Refining a minibinder against ferrous iron transport protein A

The target is ferrous iron transport protein A from Aquificota, or possibly one domain of it: MNLEEVKVGAEVMIQDLIGKEEVLRRVEAMGLRRGRKVEVLQKVGRVILLKLNNSRLAISRDIAKNIFVK

The starting binder has 76 residues: SFIERVVRPFVEIAKSGRAKQELLDYIKSLSGDAAEYVSLMFSVADAFKDASPDKQRRYAETFDVLLNQALDALAQ

The binder lays its third and fourth helices across the target's strands. There the target offers a nonpolar patch of Val44, Val47, Leu49, Leu57 and Ala58, bordered by Arg26, Arg46 and Arg56. All structures and binding effects here are computed, and none is measured. Each mutant changes binder residues in the best design so far, the template, and is compared with it.

The first mutant has glutamate in place of Asp33, tyrosine in place of Arg58 and methionine in place of Leu66. The old residues respectively pair with target Arg26, graze target Gln42 and rest on target Ala58. The predicted effect is affinity-reducing. Tyr58 gains a backbone hydrogen bond with Gln42 and Met66 shifts to target Val47, but the Arg26 salt bridge disappears, and the gains apparently fail to cover the losses.

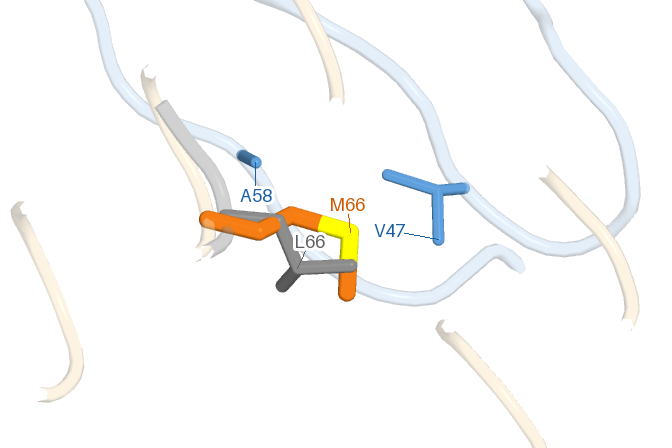
Methionine (orange) in place of Leu66 (gray), with target Val47 and Ala58 (blue). These views use one predicted model apiece and draw its polar contacts as dashes; only those that persist from model to model count as bonds in the text.

Next come arginine in place of Val44, which lies against target Val44 and Val47, and leucine in place of Ala47, which skims target Val44 and Gly45. Predicted binding is much weaker, and no reliable pose emerges. A long, charged side chain probably suits those valines poorly, though the leucine's bulk may also matter.

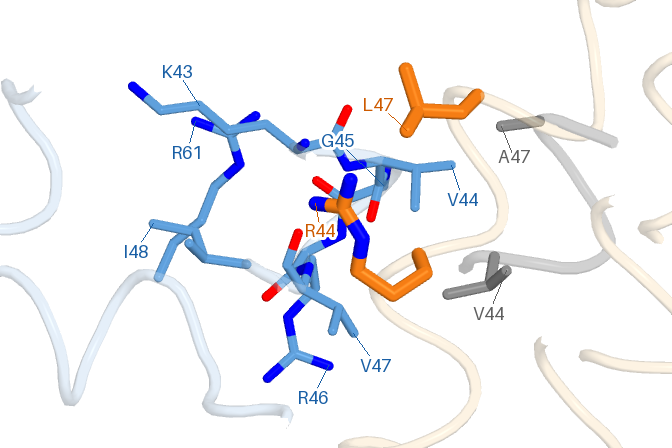
Arginine and leucine in place of Val44 and Ala47, overlaid on the template's pose near target Val44, Gly45 and Val47.

Now put serine in place of Tyr59, lysine in place of Leu66 and asparagine in place of Gln69. Tyr59 covers target Gln42 and Val44, while the other two meet target Ala58, Gln69 also bonding to its backbone. This form is expected to grip far less tightly. It cannot be placed with confidence, perhaps because it shortens two contacting side chains and brings charge onto the nonpolar patch.

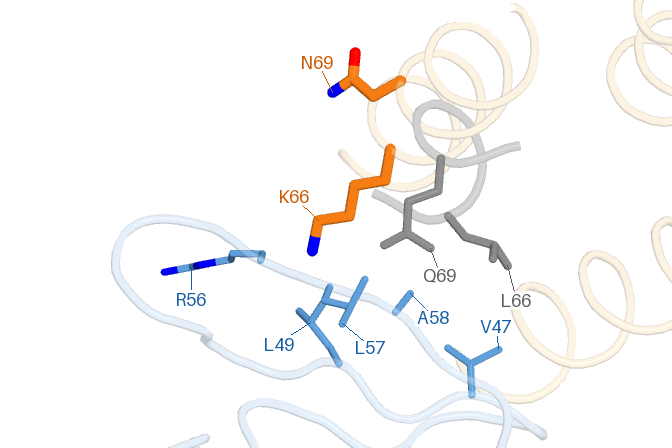
Asparagine and lysine in place of Gln69 and Leu66, overlaid on the template's pose near target Val47, Leu57 and Ala58.

Consider glutamate in place of Ser43, which bonds to the backbone of target Arg46, with threonine in place of Val65, which touches target Leu49, Arg56 and Leu57. The pair greatly strengthens modelled binding, and this mutant becomes the template. Glu43 keeps the backbone bond and adds a salt bridge to Arg46, while Thr65, similar to valine in shape, also reaches target Ala58. Holding the arginine by both backbone and charge is the likely gain, although neither change is tested alone.

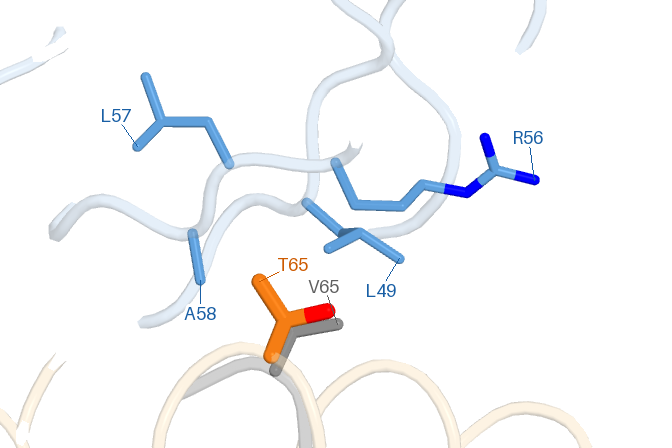
Threonine in place of Val65, with target Leu49, Arg56, Leu57 and Ala58.

The next mutant has phenylalanine in place of Asp33, the partner of target Arg26, plus aspartate in place of Ser39 and serine in place of Glu43, both bonded to target Arg46. The prediction is strongly affinity-reducing. Phe33 touches Arg26 without a salt bridge, and the bridge to Arg46 moves to Asp39. An acid at position 39 seems a poor substitute for one at 43.

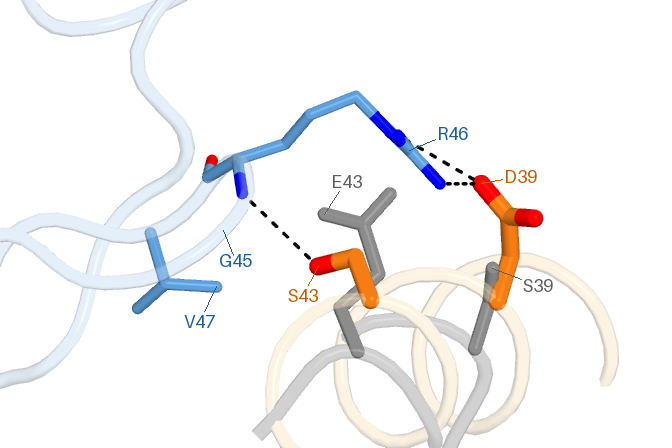
Serine in place of Glu43 and aspartate in place of Ser39, around target Arg46.

Take phenylalanine in place of Thr65, which sits among target Leu49, Arg56, Leu57 and Ala58, and tyrosine in place of Gln69, which bonds to that alanine's backbone. Computed binding is far weaker, with no dependable pose. Two aromatic rings may be too bulky to let the helix lie against the strands.

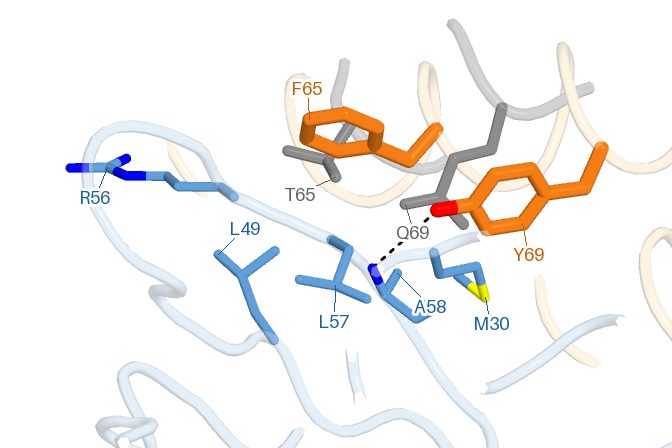
Phenylalanine and tyrosine in place of Thr65 and Gln69, with target Met30, Leu49, Leu57 and Ala58.

Another mutant has valine in place of Pro9, phenylalanine in place of Asp33 and valine in place of Thr65. Pro9 has no steady target contact, Asp33 pairs with target Arg26, and Thr65 lies on the nonpolar patch. This form is predicted to grip more tightly, and all three changes enter the template. Phe33 leans on Arg26, Val65 keeps the threonine's contacts, and Val9 stays off the target. Valine may suit the patch better, and removing proline may steady the first helix, but the contributions cannot be separated.

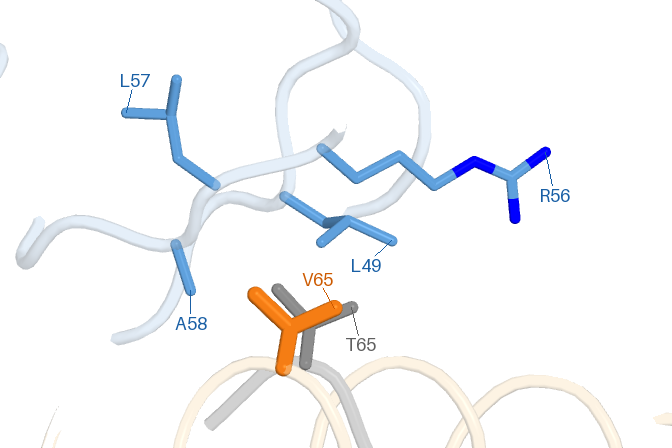
Valine in place of Thr65, with target Leu49, Arg56, Leu57 and Ala58.

Now try glutamine in place of Tyr37, which brushes target Arg26, Met30 and Ala58, and tyrosine in place of Thr62, which hydrogen-bonds to target Gln42. These changes sharply weaken predicted binding and leave the pose uncertain. A ring at position 62 may crowd the interface, or Tyr37 may support the binder's fold.

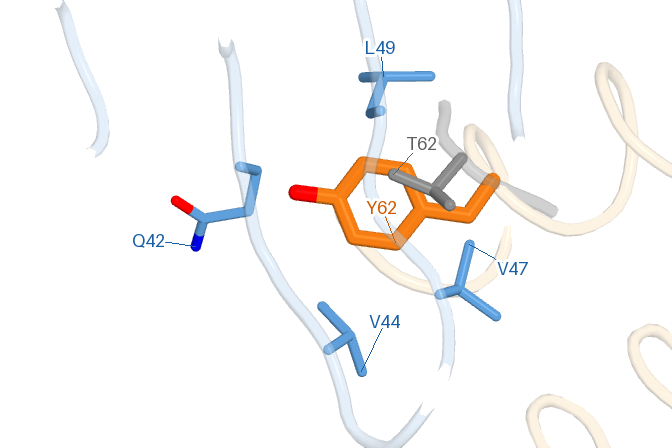
Tyrosine in place of Thr62, with target Gln42, Val44, Val47 and Leu49.

Next is threonine in place of Val44, which contacts target Val47, with asparagine in place of Arg58, which grazes target Gln42. The computed effect is a large loss of affinity. Asn58 gains a backbone hydrogen bond with Gln42, but Thr44 hardly reaches the target's valines, and binder Leu66 loses target Val47. A hydroxyl at position 44 plausibly loosens the nonpolar packing.

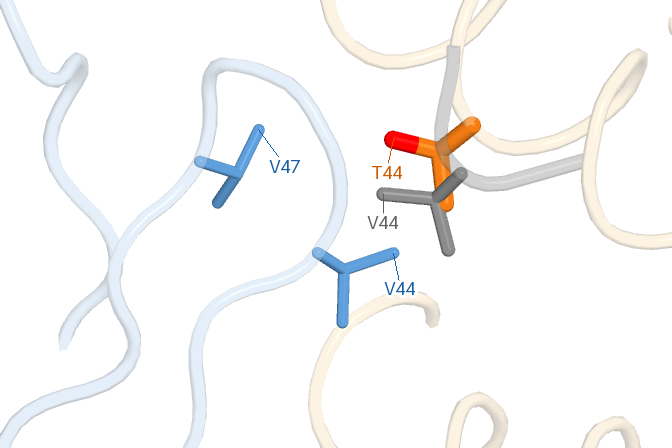
Threonine in place of binder Val44, facing target Val44 and Val47.

Consider tryptophan in place of Phe33, with leucine in place of both Arg58 and Val65. The old residues respectively touch target Arg26, skim target Gln42 and cover the patch around target Leu49. Binding is predicted to be weaker. Trp33 spreads onto target Val23 and Ile63, and Leu58 remains marginal, but Leu65 loses Leu49. Position 65 may need a compact side chain.

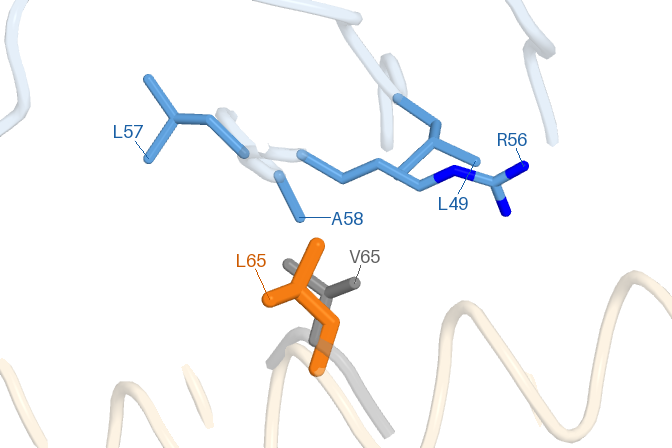
Leucine in place of Val65, with target Leu49, Arg56, Leu57 and Ala58.

The following mutant has arginine in place of Tyr37, lysine in place of Leu66 and leucine in place of Ala73. Leu66 rests on target Val47 and Ala58, while the others lightly touch target Arg26. Its modelled grip is far looser, and no trustworthy pose appears. Lysine on the nonpolar patch is again a suspect, and the target's arginines may repel the added positive charges.

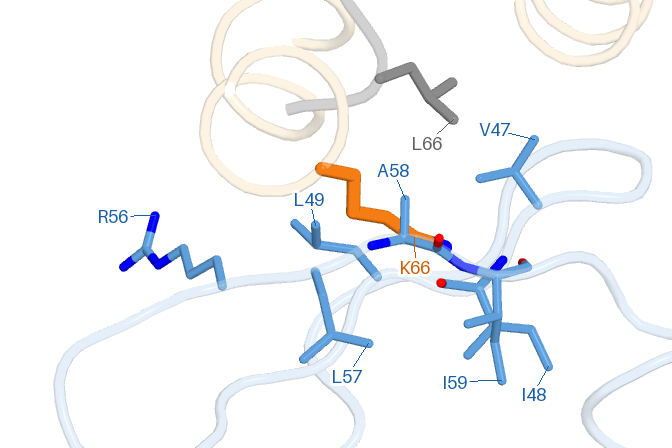
Lysine in place of Leu66, overlaid on the template's pose near target Val47, Leu49 and Ala58.

Now put aspartate in place of Glu61 and methionine in place of both Gln69 and Gln76. Glu61 touches target Leu49 and pairs with target Arg56, Gln69 bonds to target Ala58, and Gln76 grazes target Arg26. The changes weaken predicted binding. The shorter Asp61 scarcely reaches Arg56, Met69 packs against target Leu57 and Ala58 without the backbone bond, and Met76 finds no steady partner. The lost polar links probably account for the decline.

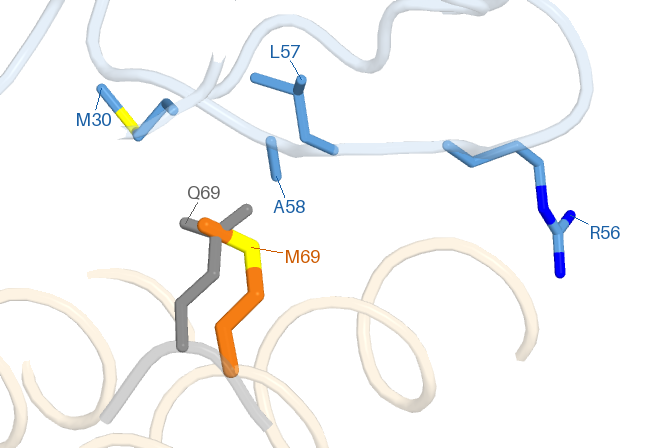
Methionine in place of Gln69, with target Met30, Arg56, Leu57 and Ala58.

Take tryptophan in place of Ala73 and aspartate in place of Gln76, where both old residues only brush target Arg26. The prediction is affinity-reducing. Neither new side chain holds a steady target contact, and the interface offers no clear explanation.

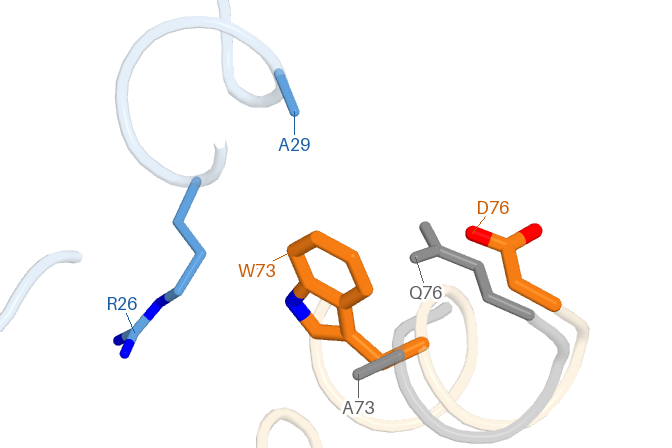
Tryptophan and aspartate in place of Ala73 and Gln76, with target Arg26 and Ala29.

Next come isoleucine in place of Val44, which meets target Val47, and threonine in place of Glu61, which meets target Leu49 and Arg56. Computed binding is about the same, so the template stays. Ile44 touches both target valines, while Thr61 loses contact, salt bridge included. Better packing may offset that loss, or both changes may matter little.

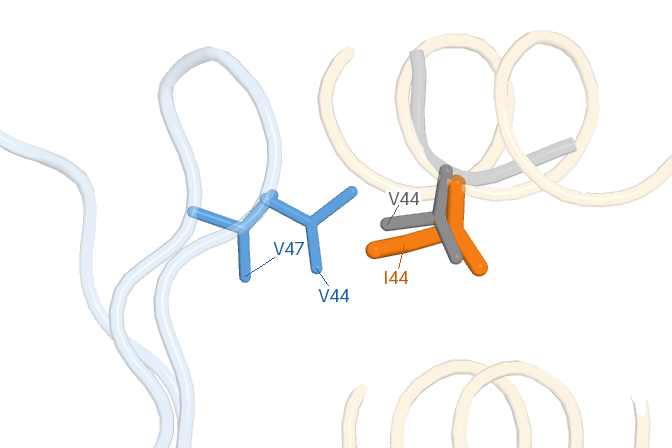
Isoleucine in place of binder Val44, facing target Val44 and Val47.

Another mutant has tyrosine in place of Phe33, which leans on target Arg26, plus glutamate in place of Ser39 and tryptophan in place of Glu43, which both hold target Arg46. It is expected to grip much less tightly. Tyr33 keeps its contact, but Glu39 has no steady partner and Trp43 merely rests on Arg46. Packing apparently cannot replace the hydrogen bonds and salt bridge.

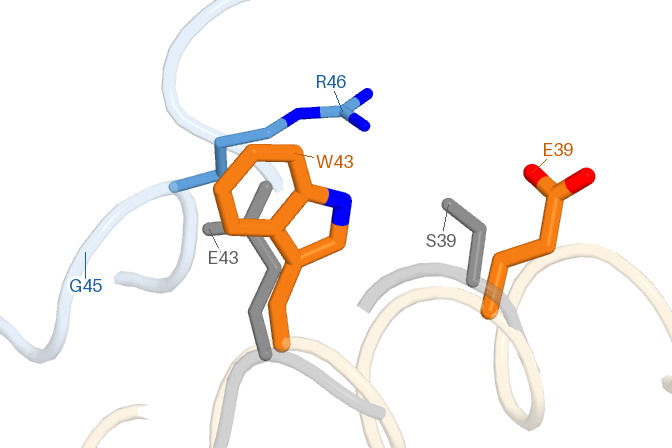
Tryptophan and glutamate in place of Glu43 and Ser39, with target Gly45 and Arg46.

At the same contacts with target Arg26 and Arg46, try glutamate in place of Phe33 and tyrosine in place of both Ser39 and Glu43. This weakens modelled binding. Glu33 and Tyr39 make no lasting contact, while Tyr43 hydrogen-bonds to Arg46, which may partly compensate for the missing salt bridge.

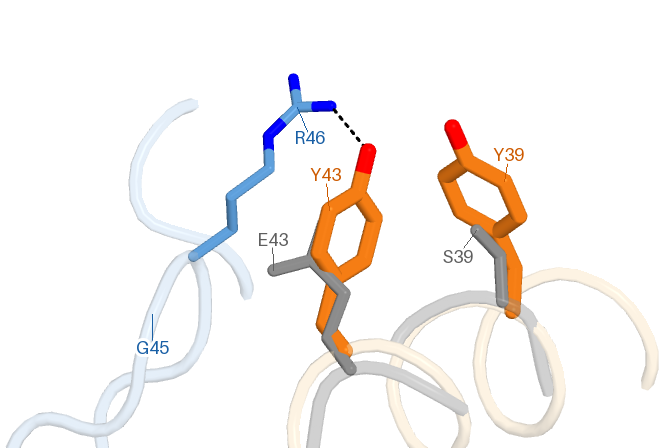
Tyrosine in place of both Glu43 and Ser39, with target Gly45 and Arg46.

Now consider proline in place of Ser39, phenylalanine in place of Leu40 and leucine in place of Glu43. All three old residues meet target Arg46, and Leu40 also touches target Val47 and Ser60. The predicted effect is strongly affinity-reducing. Pro39 and Phe40 lose Arg46, and Leu43 offers it only packing. Losing the polar bonds is the likely cost, and proline may also distort the helix.

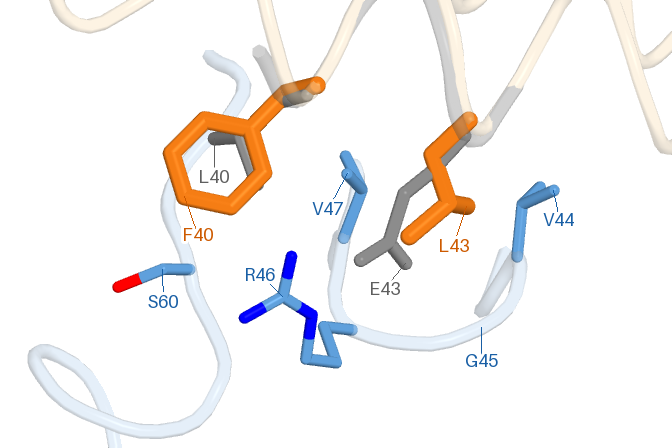
Phenylalanine and leucine in place of Leu40 and Glu43, with target Val44, Arg46, Val47 and Ser60.

The best design overall has valine in place of Pro9, phenylalanine in place of Asp33 and glutamate in place of Ser43, and is predicted to bind far better than the start, through a confidently modelled interface: SFIERVVRVFVEIAKSGRAKQELLDYIKSLSGFAAEYVSLMFEVADAFKDASPDKQRRYAETFDVLLNQALDALAQ

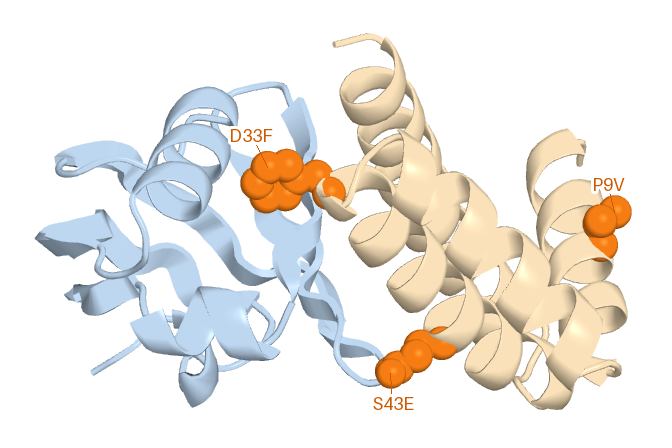
The final complex, with the target pale blue, the binder pale orange and side chains that differ from the start as orange spheres.

The predictions favor a binder that holds target Arg46 with glutamate at position 43, supported by Ser39 and Leu40. Over the nonpolar patch they favor modest hydrophobic side chains: valine or perhaps isoleucine at 44, valine at 65 and leucine at 66. Around these, binder Gln69 bonds to the backbone of target Ala58, Tyr59 and Thr62 meet target Gln42, Phe33 rests on target Arg26, and Glu61 forms a possibly dispensable salt bridge with target Arg56.

Because the changes come in groups, these preferences are inferences. With that caution, the predictions disfavor polar or positive side chains at binder positions 44 and 66, large rings at 62, 65 and 69, and trading the polar bonds to target Arg46 for bulk.